# Shaping a Minibinder Against a Bacterial DUF3892 Protein

The target is a bacterial protein containing a DUF3892 domain, and the sequence shown may be just one domain of it. Its binding site consists mostly of β-strand residues, bordered by loops. All structures and binding outcomes described here are computed predictions, and none comes from an assay.

Target sequence: MKIYLITQDLVHGYDTYDSAVVSAESEEDAKNIHPSECVTHIKDGMWMGTFTKGGEYEYTSRNWVSASNLDQVKVQYIGESKRGRGLILSSFNAG

Starting 85-residue binder: GRLLKNGGRLYPQLVVVTVRGRNLGFEVDVVITKKTIEVYVKKDIYKILRKNPDIARAATKYIKKKFPKVRKLPLIIKLRRRRFR

Here is the predicted structure of the unmutated complex.
């Protein structure tokens, strides 16, 4: 997997993410990874989480760019990873 | 949960509810005091809860189930304007 820095400048304020480091297959794949560990995938233009027992829910907190607005995510290749796909760490603006 | 300067205990929670056939998840800050369960939400979630009493009721039920020892305390949904200290 490749390591990417993903950033965005659209969503600001308390309790928002400005960036994350992710392990992904490509730049396009990296844009589909949310900085919150609660988020597992995109469905119908929405960020989604998964119940522990399976099933899914709409993740409704507005702390990153919308899943319908991924072209606003900037992606920078920063290295190679032996990790599986997913979030490595995030930068959370807690205030 | 973290003890706040005002004496309440802070428990960040992911609230997940099913309303009108949709599963919705959002973060809240639950602050439990001796007298109340305070549920702090950001402005976007606060507007949703005020416009949708069924979502607010489901969220209340979810939180009281997560904190059964204090389920009888009044639960108050509040707008989070500032960080907790």

In the starting model, the binder's third strand pairs with the target's backbone around Glu58 and Thr60. Nearby, the target presents aromatic side chains (Phe51, Tyr57 and Tyr59) and charged ones (Asp15, Glu58 and Arg62). Each mutant is made from, and compared with, the working design, meaning the best design so far.

## 1. G25T

G25T is predicted to be severely damaging. Binder Gly25, in the third strand, hydrogen-bonds through its backbone to target Glu58 and Thr60. With threonine, the binder has no reliably modelled position on the target. A branched side chain probably cannot fit where the chains approach so closely, and glycine stays.

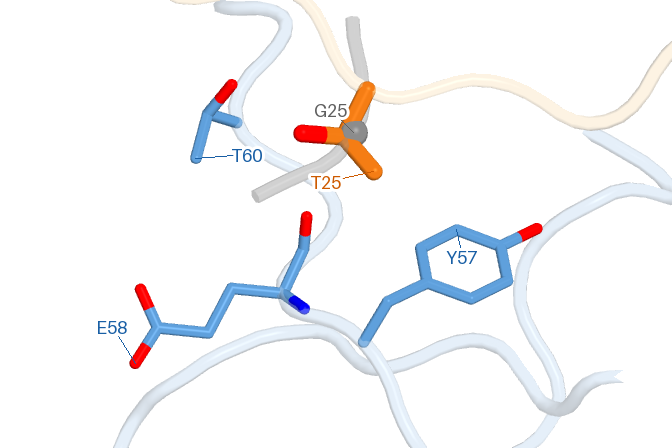
G25T beside target Tyr57, Glu58 and Thr60, with the old side chain gray, the new one orange and target residues blue. Dashes in these pictures mark polar contacts in a single prediction; a bond that most other predictions lack is treated as absent in the text.

## 2. I48R

I48R brings a large predicted gain. Ile48, in the binder's first helix, has no lasting contact with the target, whereas arginine hydrogen-bonds to target Thr60. Its length and polar tip appear to bridge a gap that isoleucine cannot. Although binder Leu24 loses its packing against Thr60, this mutant becomes the working design.

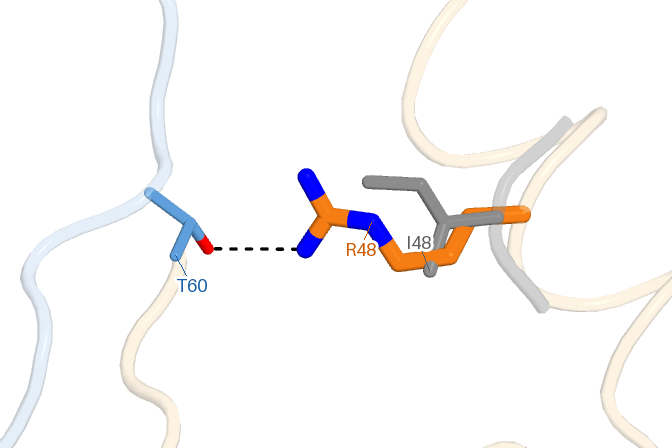
I48R with target Thr60.

## 3. E27M

Predicted affinity is higher with E27M. Glu27, in the binder's third strand, hydrogen-bonds to target Tyr59 and Ser61 and rests against the tyrosine. Methionine gives up the side-chain hydrogen bonds, packs against both residues and keeps the backbone bond to Ser61. Binder Lys42 and Asp44 also lose contacts with target Arg62. A flexible, nonpolar chain may suit this spot because it avoids the cost of stripping water from a charge. Met27 is carried forward.

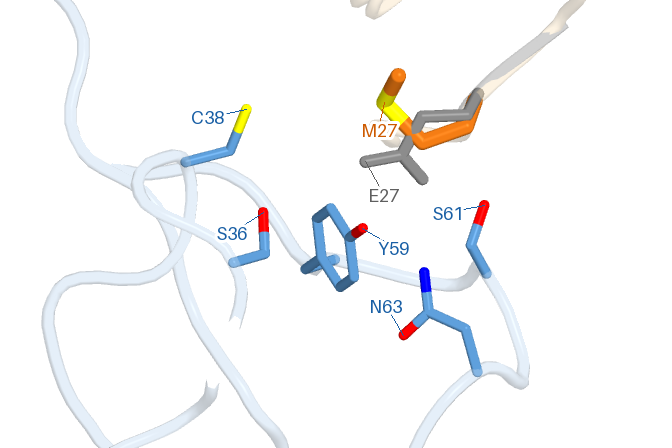
E27M among target Ser36, Cys38, Tyr59, Ser61 and Asn63.

## 4. R82H

R82H is predicted to be tolerated, with no clear change. Arg82, in the binder's C-terminal loop, lacks a steady target contact, and histidine only grazes target Tyr14. Binder Arg83 replaces Arg80 in packing against that ring, apparently an even trade. The working design keeps Arg82.

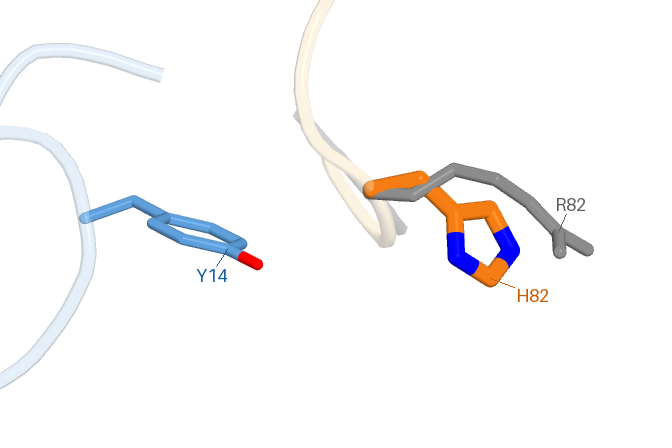
R82H near target Tyr14.

## 5. V16P

V16P is computed to be strongly unfavorable. Val16, in the binder's second strand, lies against target Phe51 and Tyr57, and the proline mutant yields no dependable complex. Proline lacks an amide hydrogen and restricts the backbone, so it probably distorts the strand that supports this hydrophobic contact. Valine is retained.

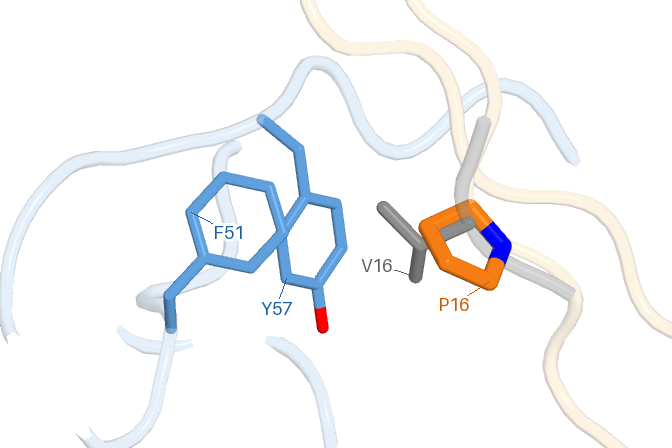
V16P, laid onto the earlier design's pose, with target Phe51 and Tyr57.

## 6. L14I

L14I causes a large predicted loss. Leu14, also in the binder's second strand, nestles against target Cys38, Tyr57 and Tyr59. With isoleucine, the binding arrangement becomes uncertain. The two residues are isomers, but isoleucine branches closer to the backbone, which suggests that shape matters here as well as hydrophobicity. Leucine remains.

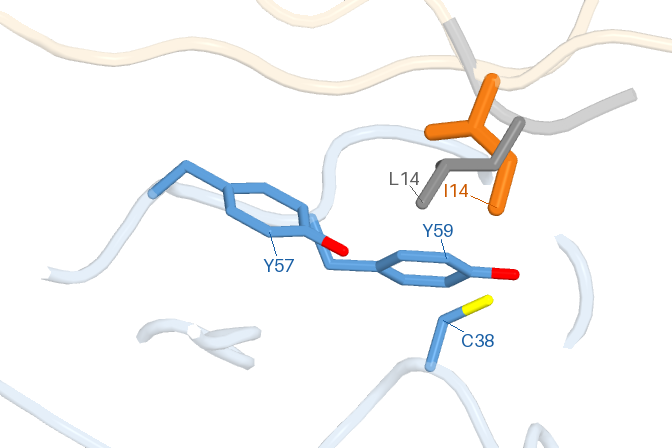
L14I with target Cys38, Tyr57 and Tyr59.

## 7. R81M

R81M leaves predicted affinity essentially unchanged. At this position in the binder's C-terminal loop, arginine and methionine both merely brush target Tyr14. Binder Arg83 gains packing against that tyrosine without evident benefit. The charge at position 81 seems to matter little, and the mutation is not adopted.

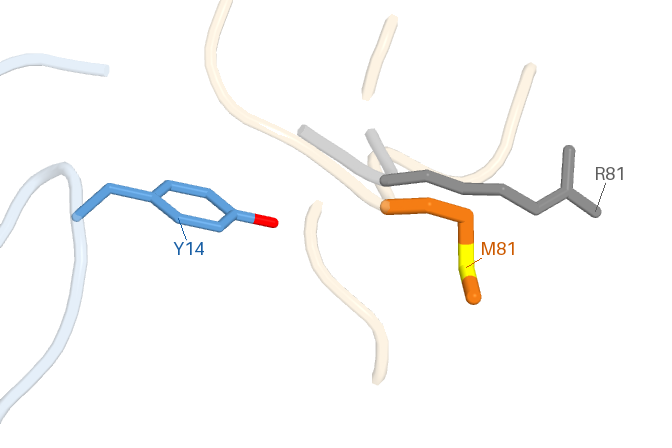
R81M near target Tyr14.

## 8. R48L

Predicted affinity is lower with R48L. Leucine removes the hydrogen bond from the binder's helix to target Thr60 and, like the original isoleucine, forms no persistent contact. Packing on target Tyr14 also passes from binder Arg80 to Arg83. Both aliphatic residues fare worse than arginine, which supports the value of a long polar side chain. Arg48 stays.

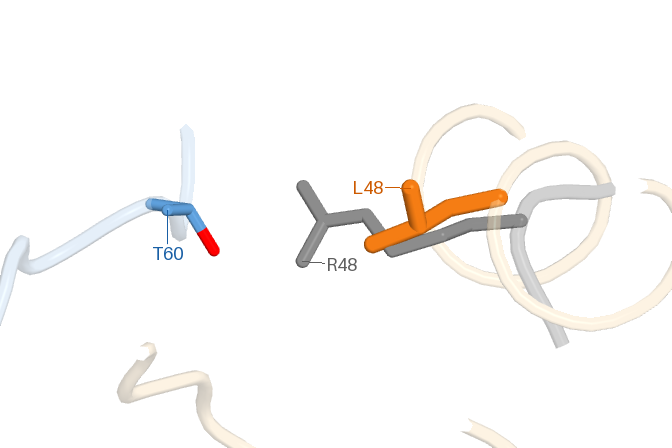
R48L with target Thr60.

## 9. N23L

N23L is predicted to be highly damaging. Asn23, in the binder's third strand, packs against target Phe51 and Tyr57, hydrogen-bonds to the backbone of Glu56 and pairs its own backbone with that of Glu58. The leucine mutant cannot be placed with confidence. Leucine is similar in size but has no side-chain amide, so the bond to Glu56 may be an important anchor. Asparagine is kept.

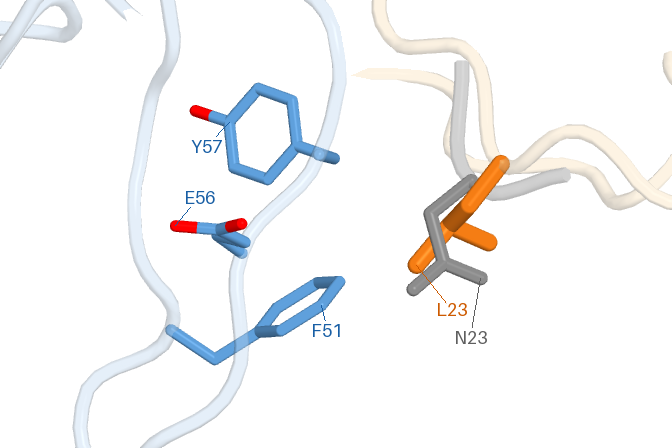
N23L with target Phe51, Glu56 and Tyr57.

## 10. G25A

G25A produces a large predicted loss. Alanine adds only a methyl group where the binder's backbone meets target Glu58 and Thr60, yet no well-defined complex emerges. As with threonine, crowding is the likely cause, and the working design is unchanged.

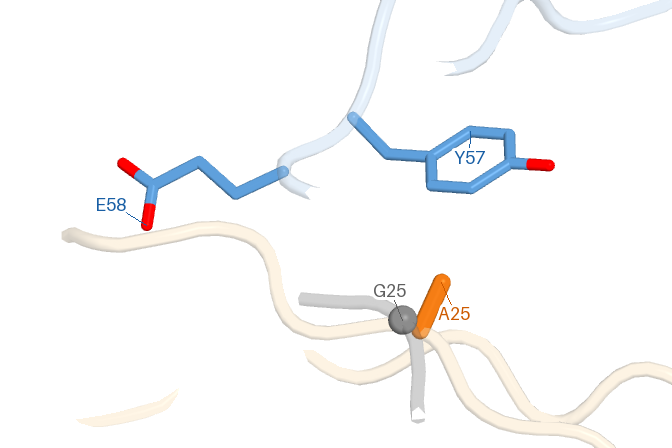
G25A beside target Tyr57 and Glu58.

## 11. G25K

G25K is computed to be very unfavorable. Lysine is flexible and could in principle attract target Glu58, but the strand pairing made by binder Gly25 gives way to an uncertain arrangement. Small, branched and long replacements all fare badly, suggesting that there is no room for a side chain. Glycine remains.

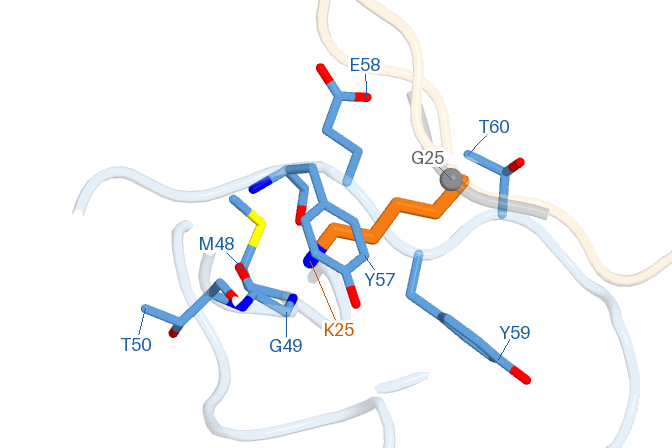
G25K, laid onto the earlier design's pose, with target Met48, Gly49, Thr50, Tyr57, Glu58, Tyr59 and Thr60.

## 12. D29N

D29N is predicted to be advantageous. Asp29, in the binder's third strand, places a negative charge close to target Asp15. Asparagine keeps nearly the same shape and hydrogen-bonds to Asp15, plausibly turning repulsion into attraction. Binder Asp44 also regains packing against target Arg62, and binder Arg83 settles against target Tyr14. Asn29 joins the working design.

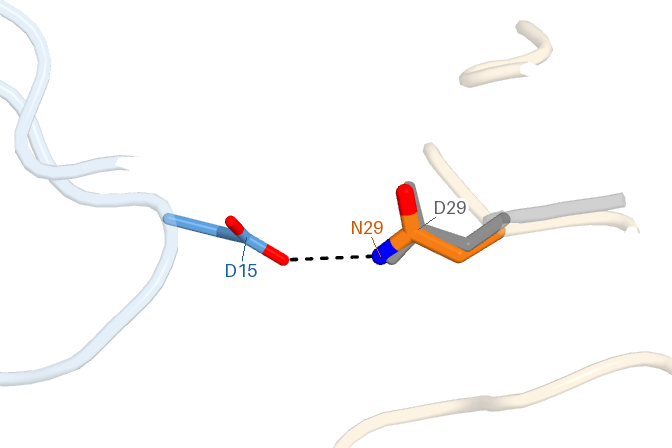
D29N with target Asp15.

## 13. R83N

R83N is computed to be roughly neutral. In the binder's C-terminal loop, asparagine packs against target Tyr14 and Gly95 just as arginine does. Binder Lys42 and Arg80 gain hydrogen bonds to the backbone of target Arg62 and Ala94, respectively, while binder Phe84 loses its backbone bond and packing with Gly95. These changes may offset one another, and Arg83 is retained.

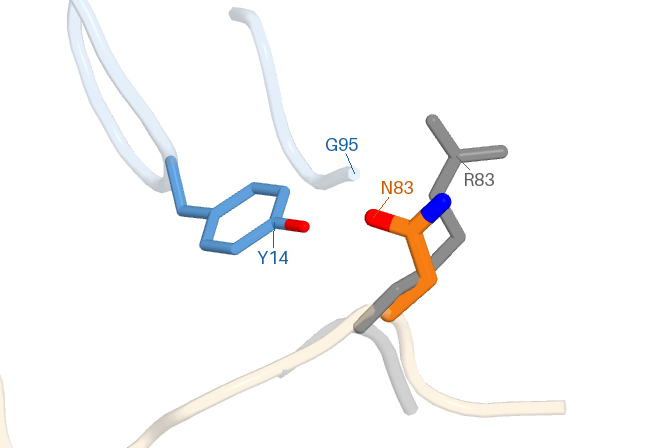
R83N with target Tyr14 and Gly95.

## 14. M27R

Predicted affinity is far lower with M27R. Binder Met27 packs against target Tyr59 and Ser61, whereas the arginine mutant has no trustworthy docked structure. Glutamate is accommodated here, so charge as such is not a sufficient explanation. Arginine's greater bulk, or its positive charge in particular, may be responsible. Methionine stays.

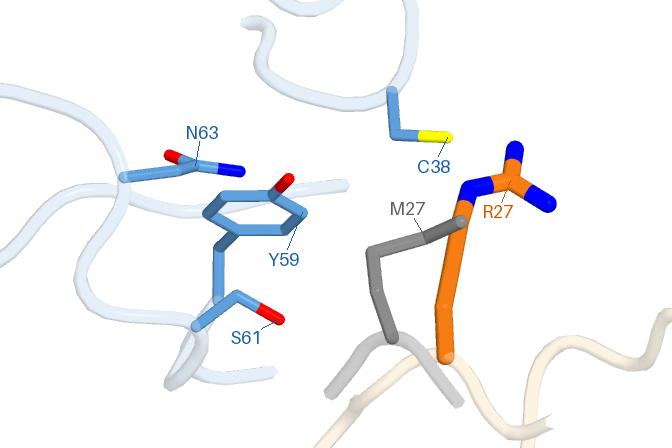
M27R among target Cys38, Tyr59, Ser61 and Asn63.

## 15. D44K

D44K is predicted to be severely damaging. Asp44, in the binder's first helix, rests against target Arg62 and forms a salt bridge with it. With lysine, the binder's placement is unresolved. Reversing the charge probably replaces attraction with repulsion, and aspartate is kept.

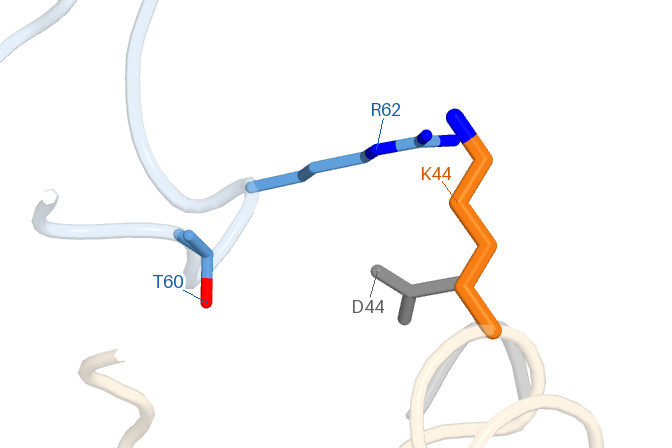
D44K, laid onto the earlier design's pose, with target Thr60 and Arg62.

## 16. D44S

D44S gives a predicted loss, though a milder one than lysine. Serine is short and uncharged, so it forfeits the salt bridge and scarcely reaches target Arg62. Binder Phe84 also loses its packing against target Gly95. The order of aspartate, then serine, then lysine fits a preference for negative charge, and Asp44 remains.

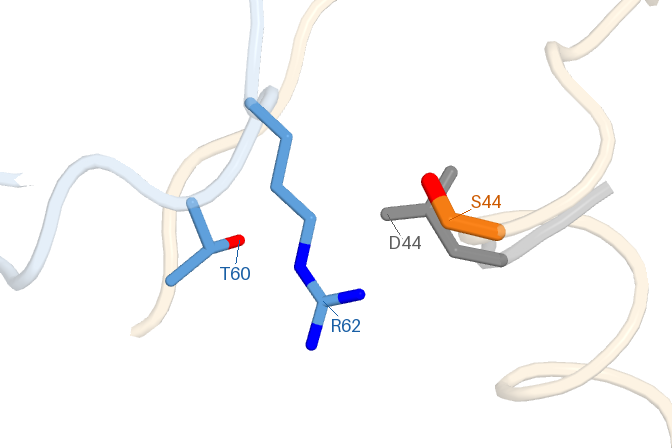
D44S with target Thr60 and Arg62.

## The Resulting Design

The best design is mutant 12, which combines I48R, E27M and D29N. Its interface is confidently modelled, and its predicted affinity is far higher than that of the starting binder.

Final sequence: GRLLKNGGRLYPQLVVVTVRGRNLGFMVNVVITKKTIEVYVKKDIYKRLRKNPDIARAATKYIKKKFPKVRKLPLIIKLRRRRFR

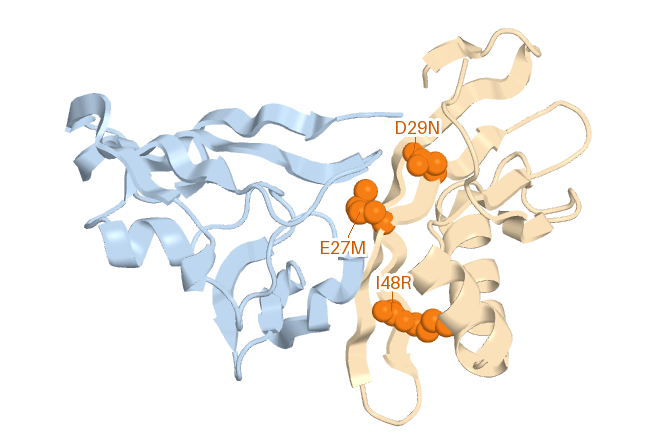
The final complex, with the target pale blue, the binder pale orange and side chains that differ from the start as orange spheres.

## What This Target Wants

The predictions favor a binder strand paired closely with target Glu58 and Thr60, with glycine at binder position 25 and asparagine at 23, where it can bond to the backbone of target Glu56. Against the aromatic surface of Phe51, Tyr57 and Tyr59, they favor fitted nonpolar side chains: the binder's Leu14, Val16 and Met27.

Around this core, they favor polar complements: binder Asn29 for target Asp15, a negative Asp44 for target Arg62, and a long hydrogen-bonding Arg48 for target Thr60. Binder positions 81 to 83 appear permissive, though the substitutions tried there offer no predicted gain.

The choices predicted to weaken binding, and so to be avoided, are a side chain at binder position 25, proline at 16, isoleucine at 14, leucine at 23, arginine at 27, negative charge at 29, loss or reversal of the charge at 44, and aliphatic residues at 48.